Student: The target is a lipoyl-binding domain-containing protein: MSIKAPMAGKIITVLVQEGEKVELNQPVLVLEAMKMENDIVAQQDGTVKNILVKEGQMVKAGEELAEIA

The starting nanobody, numbered sequentially, is: EVQLVESGGGVVQPGGSLRLSCAASGFSIEMAFMYWYRQAAGIERELIASITRRGRTRYVDSVKGRFTISRDNSENTMYLQMNSLRAEDTGLYYCAARNVSGGVIIGGESGYWGQGTLVTVSS

This is the structural model for those sequences.
Amino acid sequence: MSIKAPMAGKIITVLVQEGEKVELNQPVLVLEAMKMENDIVAQQDGTVKNILVKEGQMVKAGEELAEIA
Amino acid sequence: EVQLVESGGGVVQPGGSLRLSCAASGFSIEMAFMYWYRQAAGIERELIASITRRGRTRYVDSVKGRFTISRDNSENTMYLQMNSLRAEDTGLYYCAARNVSGGVIIGGESGYWGQGTLVTVSS
Repeated sequence: MSIKAPMAGKIITVLVQEGEKVELNQPVLVLEAMKMENDIVAQQDGTVKNILVKEGQMVKAGEELAEIA
Repeated sequence: EVQLVESGGGVVQPGGSLRLSCAASGFSIEMAFMYWYRQAAGIERELIASITRRGRTRYVDSVKGRFTISRDNSENTMYLQMNSLRAEDTGLYYCAARNVSGGVIIGGESGYWGQGTLVTVSS
């Protein structure tokens, strides 16, 4: 499952690492948009296969951020 | 009102141990994702350990095997057991909580932080 940016913004924090098991609703990333922080959460239990962004990176709406399987 | 209060910091010699506490109020820690951070002088705050709602723990490599995160749901308190302390572990230790309602966090919420407790490792 691909986690995509819901809006353009800046990645403030990466809260997990590749290979980590995650739970439904677990915060994975923090995205700053319009001066508000948004936790981007896992939509299912799974394992982090890829993290495609780093802290400080600007992203566009729809940009793939991470993959959970 | 959500509040986190750290305690248990102090001065300890290299090789020593400390146990930090993070007492929570205004939410049940078993419903949240909980974190420990540390900040040494002149360095950005570093995430060092976390515990999920289901109790799964994660550690950064620099503390793995020396630090253990745990929680006591009946006391609504998270702990960090720090063993084999080194001078580089010196810093201000913070606890943090995210997703305290157990649901999706939407816009404007950055998580909750304690005030920090100081750990000094020196001979």

Tutor: The structures and binding effects are all predictions, so they may be mistaken.

Student: What does the binder edit Phe33Ser do?

Tutor: It is predicted to weaken binding. Phe33, in CDR1, rests against the target's Asn25, Gln26 and Pro27. The variant cannot be placed reliably, but serine is probably too small to cover that loop.

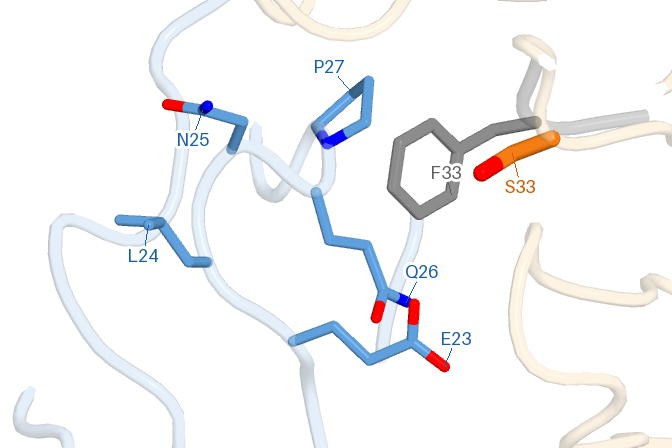
Phe33Ser overlaid on the earlier pose, with the old side chain gray, the new one orange and target residues Glu23 to Pro27 blue. These views use one predicted model apiece and draw its polar contacts as dashes; the text follows the consensus of the predictions, so the two can differ.

Student: What about Arg98Ser with Gly107Leu, in CDR3?

Tutor: Computed binding goes down. Arg98 lies against target Pro27 and forms a salt bridge with Asp39, while Gly107 grazes target Asn38. Losing the bridge may matter, but the new pose is uncertain and either edit could be responsible.

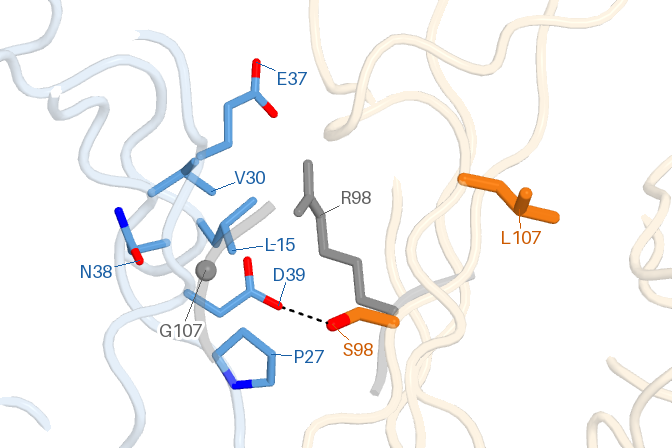
Arg98Ser and Gly107Leu, with target Pro27, Asn38 and Asp39.

Student: And Asn99Arg, in the same loop?

Tutor: Predicted binding stays about level, so Asn99 remains. Its hydrogen bond to the backbone of target Asn25 disappears, and arginine finds no lasting partner. New contacts may compensate: binder Val100 meets Asn25, while Arg98 leans on target Asp39 and Ser110 hydrogen-bonds to it.

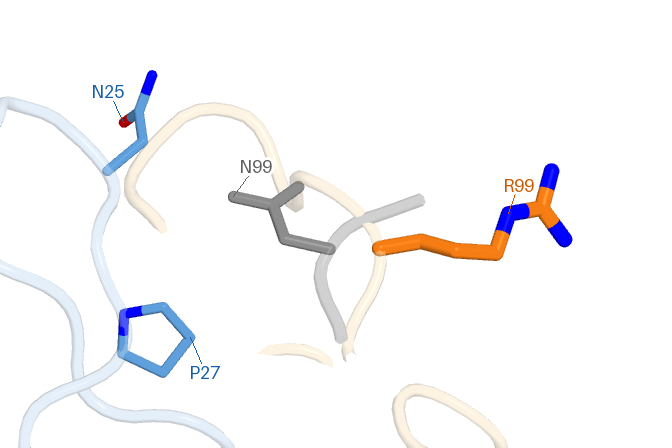
Asn99Arg, with target Asn25 and Pro27.

Student: How does Arg53Ser fare in CDR2?

Tutor: It lowers computed binding. Arg53 hydrogen-bonds to the backbone of target Leu24. Serine gives up both reach and positive charge, though there is no dependable pose to show which matters.

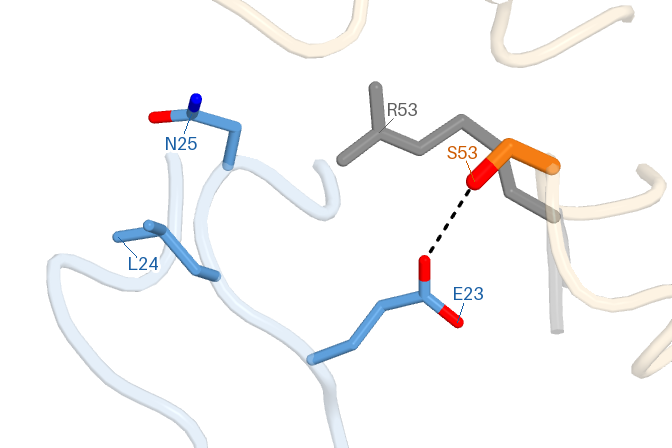
Arg53Ser, with target Glu23, Leu24 and Asn25.

Student: What happens with Arg58Asn, also in CDR2?

Tutor: This step is predicted to strengthen binding and gives the best design so far. Arg58 touches target Gln17, forms a salt bridge with Glu20 and bonds to Leu15's backbone. Asparagine instead rests against Glu20 and hydrogen-bonds to it, while binder Tyr59 gains a backbone bond to Gln17. The shorter side chain may let this stretch settle closer.

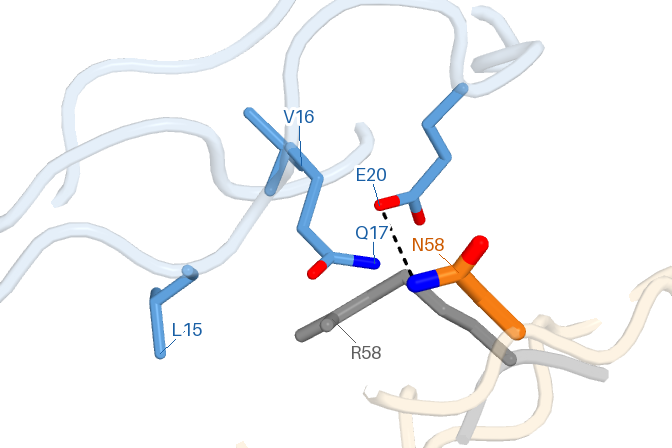
Arg58Asn, with target Leu15, Gln17 and Glu20.

Student: Building on that, what do Phe33Tyr and Thr52Arg do?

Tutor: Computed binding falls sharply. Phe33 covers target Glu23 and Asn25 through Pro27, and Thr52 in CDR2 hydrogen-bonds to Glu23. The larger replacements might crowd this patch, but the pose is unreliable and their effects cannot be separated.

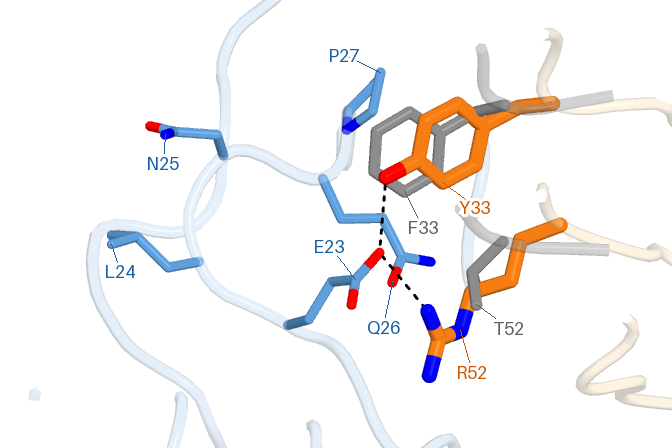
Phe33Tyr and Thr52Arg, with target Glu23 to Pro27.

Student: And Phe33Asn alone?

Tutor: It is predicted to weaken binding greatly. The variant's placement is uncertain, but as with serine, a small polar group seems a poor substitute for the ring's broad contact with the target loop.

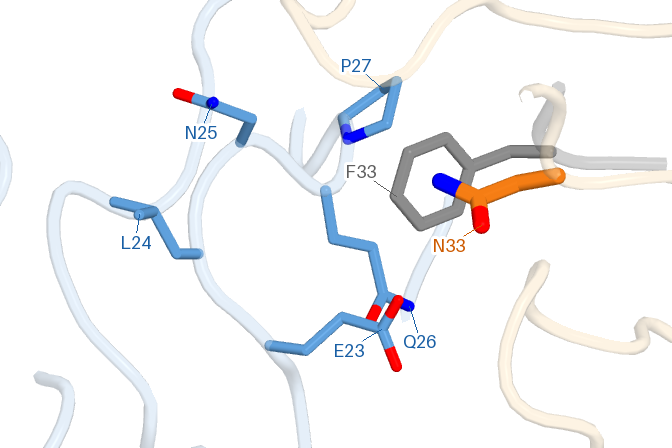
Phe33Asn overlaid on the earlier pose, with target Glu23 to Pro27.

Student: What does Arg56Asn do in CDR2?

Tutor: Computed binding goes up, and the edit is kept. Arg56 sits against target Lys21, bringing positive charges together, whereas asparagine only brushes Lys21 and Glu23. Relief from repulsion probably helps, even though binder Tyr35 loses contact with target Leu15.

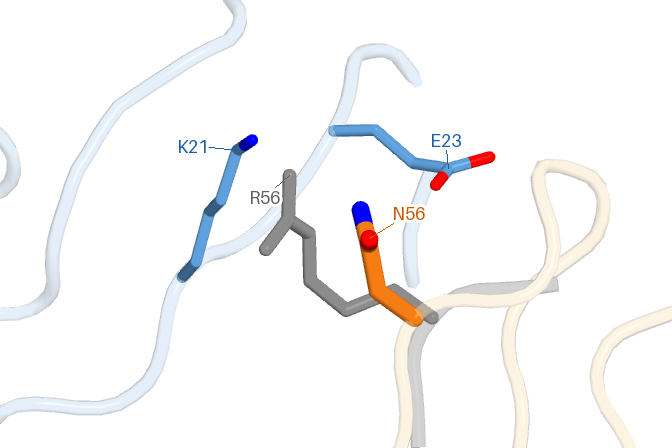
Arg56Asn, with target Lys21 and Glu23.

Student: How about Gly107Ala?

Tutor: Predicted binding hardly moves, so glycine stays. Both residues only skim target Asn38. Binder Tyr35 regains target Leu15 and Ile105 meets target Val41, without evident benefit.

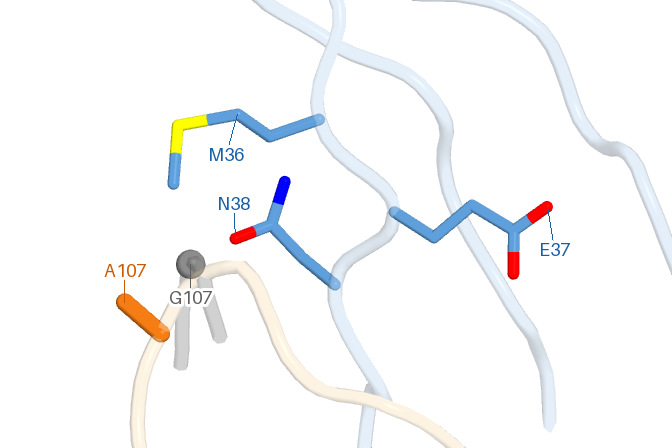
Gly107Ala, with target Met36, Glu37 and Asn38.

Student: What comes of Thr52Asn?

Tutor: It is predicted to strengthen binding and is carried forward. Asparagine keeps threonine's hydrogen bond to target Glu23 and adds one to Gln26, plausibly because its amide can span both. Binder Arg53 also engages Glu23 and Asn56 meets target Lys21, although Asn99 loses its bond to target Asn25.

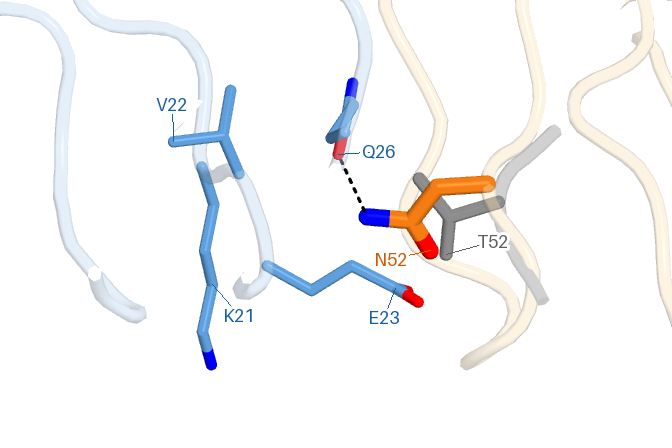
Thr52Asn, with target Lys21, Glu23 and Gln26.

Student: And Ile105Tyr in CDR3?

Tutor: Computed binding is essentially unchanged, and the edit is dropped. Isoleucine touches target Asp39, while tyrosine bonds to that residue's backbone and lies against Val41. Extra contacts need not bring a gain.

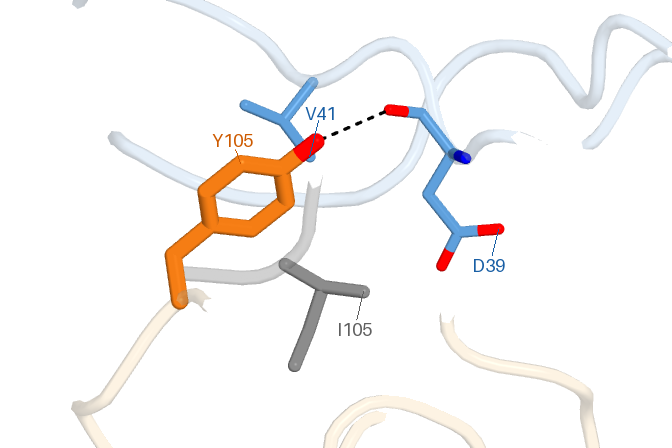
Ile105Tyr, with target Asp39 and Val41.

Student: What about Tyr35Arg in CDR1?

Tutor: Computed binding drops steeply. Like tyrosine, arginine touches target Leu15, and it adds a bond to its backbone, while binder Ser50 bonds to target Glu20. However, framework Leu47 loses contact with Leu15. A charged group probably suits this hydrophobic spot poorly.

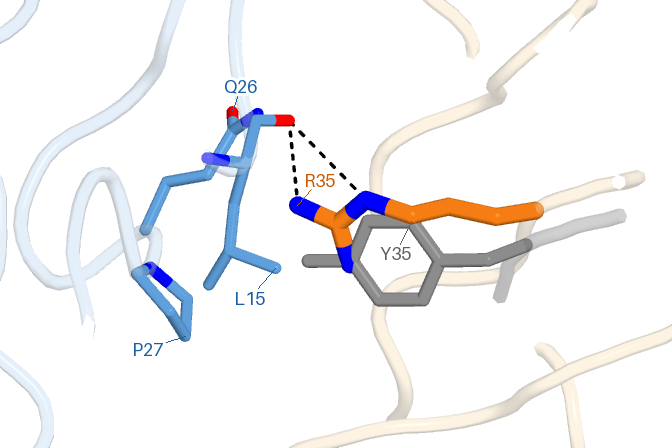
Tyr35Arg, with target Leu15, Gln26 and Pro27.

Student: How does Arg53His turn out?

Tutor: Much weaker binding is predicted. Arg53 now forms a salt bridge with target Glu23 and bonds to Leu24's backbone. Histidine hydrogen-bonds to Glu23 but loses both of those interactions, probably because it is shorter and mostly uncharged.

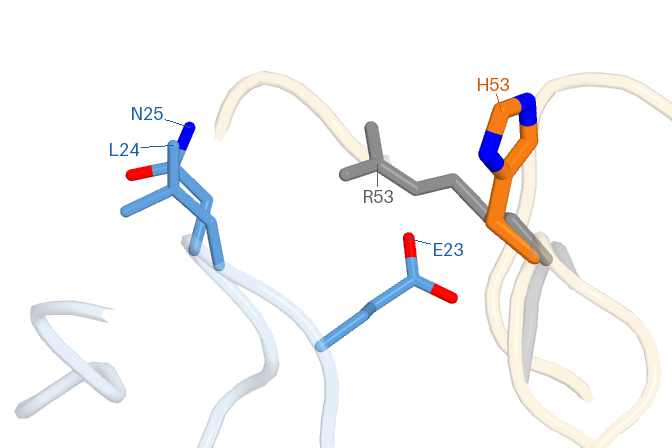
Arg53His, with target Glu23, Leu24 and Asn25.

Student: And Tyr35Leu with Glu109Asp?

Tutor: Together they send computed binding far down. Tyr35 rests on target Leu15, while Glu109 in CDR3 lightly contacts target Glu37 and Asp39. Both side chains shrink, but without a trustworthy pose or separate edits, the cause is unclear.

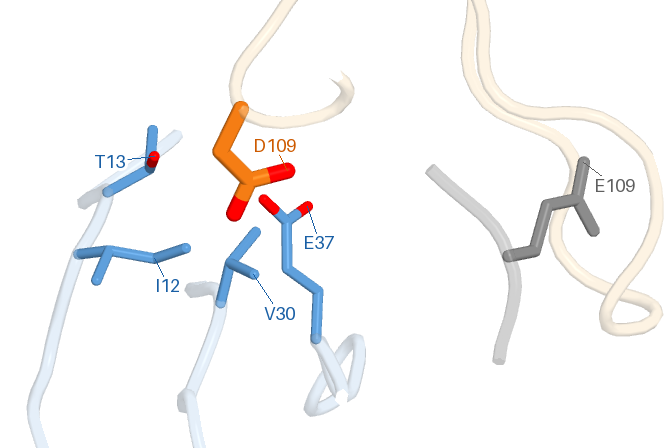
Glu109Asp overlaid on the earlier pose, with target Thr13, Val30 and Glu37.

Student: What do Ile105Pro and Ile106Met do?

Tutor: Computed binding rises, making this the best design so far. Ile105's contact with target Asp39 goes, and neither Ile106 nor the new residues hold steadily to the target. Binder Glu44 also comes near the like-charged target Glu55. These contacts do not explain the gain, though a change in CDR3's shape or stiffness might.

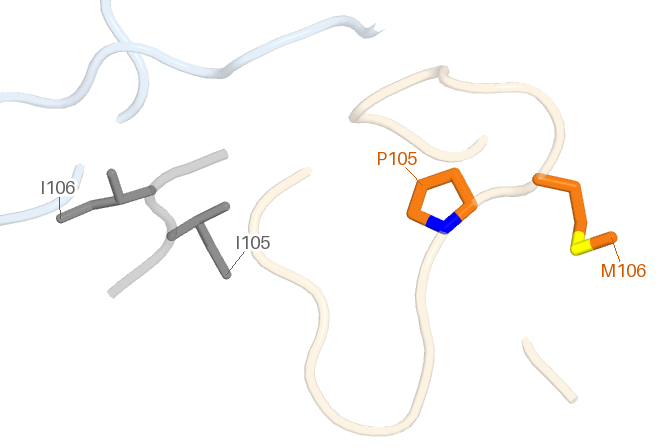
Ile105Pro and Ile106Met, with the old binder overlaid on the new pose and no target residue near enough to draw.

Student: How about nearby Gly108Leu?

Tutor: It leaves predicted binding about the same and is not kept. Glycine makes a backbone-to-backbone hydrogen bond with target Glu37, which leucine merely grazes, so that bond seems dispensable.

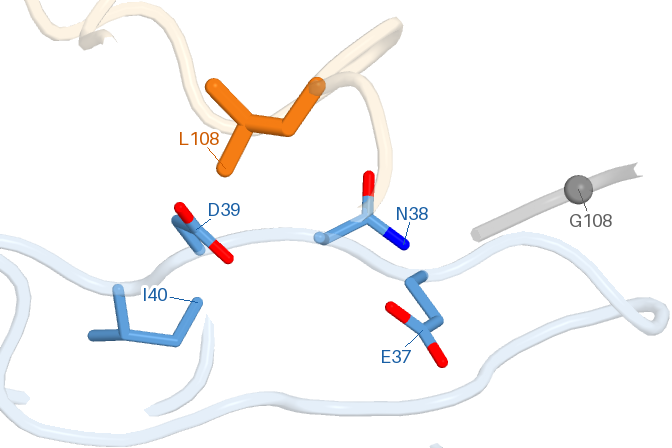
Gly108Leu, with the old binder overlaid on the new pose beside target Glu37 to Ile40.

Student: What happens with Asn52Ser and Arg53Lys?

Tutor: The pair is predicted to strengthen binding, and both edits stay. Position 52 trades a hydrogen bond with target Gln26 for one with Glu23. Lysine only brushes Glu23, giving up arginine's salt bridge and hydrogen bonds. Elsewhere, binder Tyr59 replaces Asn58 in bonding to target Gln17, and Asn99 regains target Asn25. The benefit may lie in this wider adjustment, and neither edit can be credited alone.

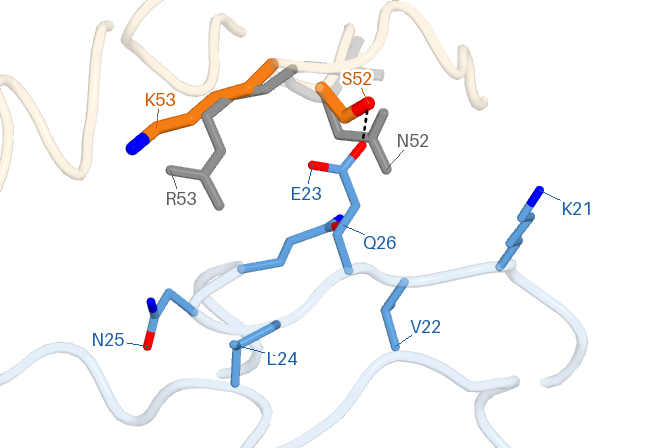
Asn52Ser and Arg53Lys, with target Glu23, Leu24 and Gln26.

Student: And Asn58Gly?

Tutor: Computed binding goes down heavily. Asparagine hydrogen-bonds to target Glu20, which glycine scarcely reaches, and binder Tyr59 loses its bond to target Gln17. Taken with Arg58Asn, this suggests the position needs a compact polar side chain.

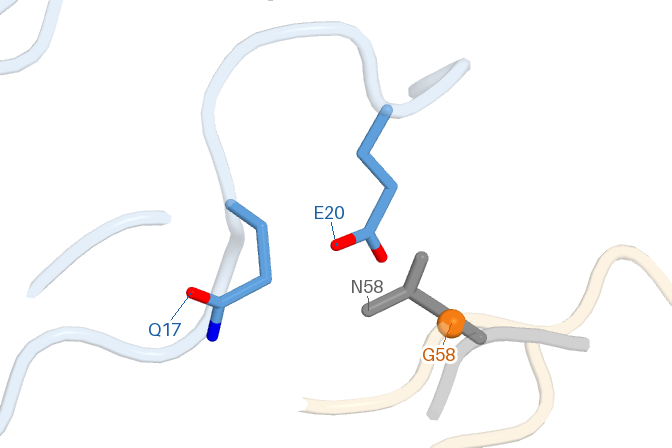
Asn58Gly, with target Gln17 and Glu20.

Student: What does Glu109Ser do?

Tutor: It is predicted to weaken binding greatly. Glu109 lies against target Glu37 despite their like charges. Serine hardly reaches it, and binder Ser110 loses its close fit there too. That packing apparently outweighs any repulsion.

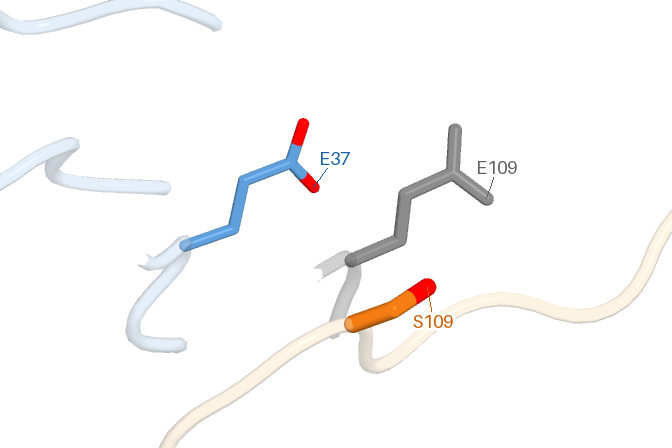
Glu109Ser, with target Glu37.

Student: Which design is best overall?

Tutor: The one carrying Thr52Ser, Arg53Lys, Arg56Asn, Arg58Asn, Ile105Pro and Ile106Met. Its predicted binding is far stronger than the starting design's, and its interface is modelled with confidence: EVQLVESGGGVVQPGGSLRLSCAASGFSIEMAFMYWYRQAAGIERELIASISKRGNTNYVDSVKGRFTISRDNSENTMYLQMNSLRAEDTGLYYCAARNVSGGVPMGGESGYWGQGTLVTVSS

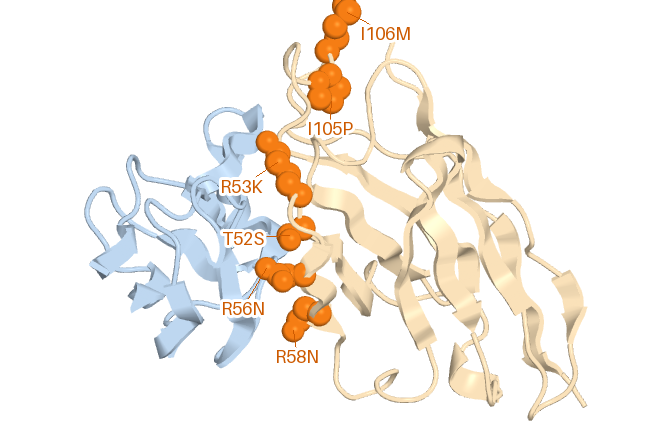
The final complex, with the target pale blue, the binder pale orange and side chains that differ from the start as orange spheres.

Student: What does this target want from a binder?

Tutor: The predictions favor a hydrophobic centre, with binder Phe33 over the target's Asn25 to Pro27 loop, and Tyr35 and Leu47 against target Leu15. In CDR2 they favor compact polar residues: Ser52 for target Glu23, Asn58 for target Glu20 and neutral Asn56 near target Lys21. Position 53 seems to prefer a long, positive side chain. Binder Arg54 and Arg98 pair with target Asp45 and Asp39 respectively, though neither is edited alone, while Glu109 and Ser110 fit against target Glu37.

The predictions argue against small polar residues at binder position 33, arginine at 35 or 56, serine or histidine at 53, glycine at 58 and serine at 109. Removing a like charge looks useful at 56 but costly at 109, so weigh the packing a side chain provides along with its charge.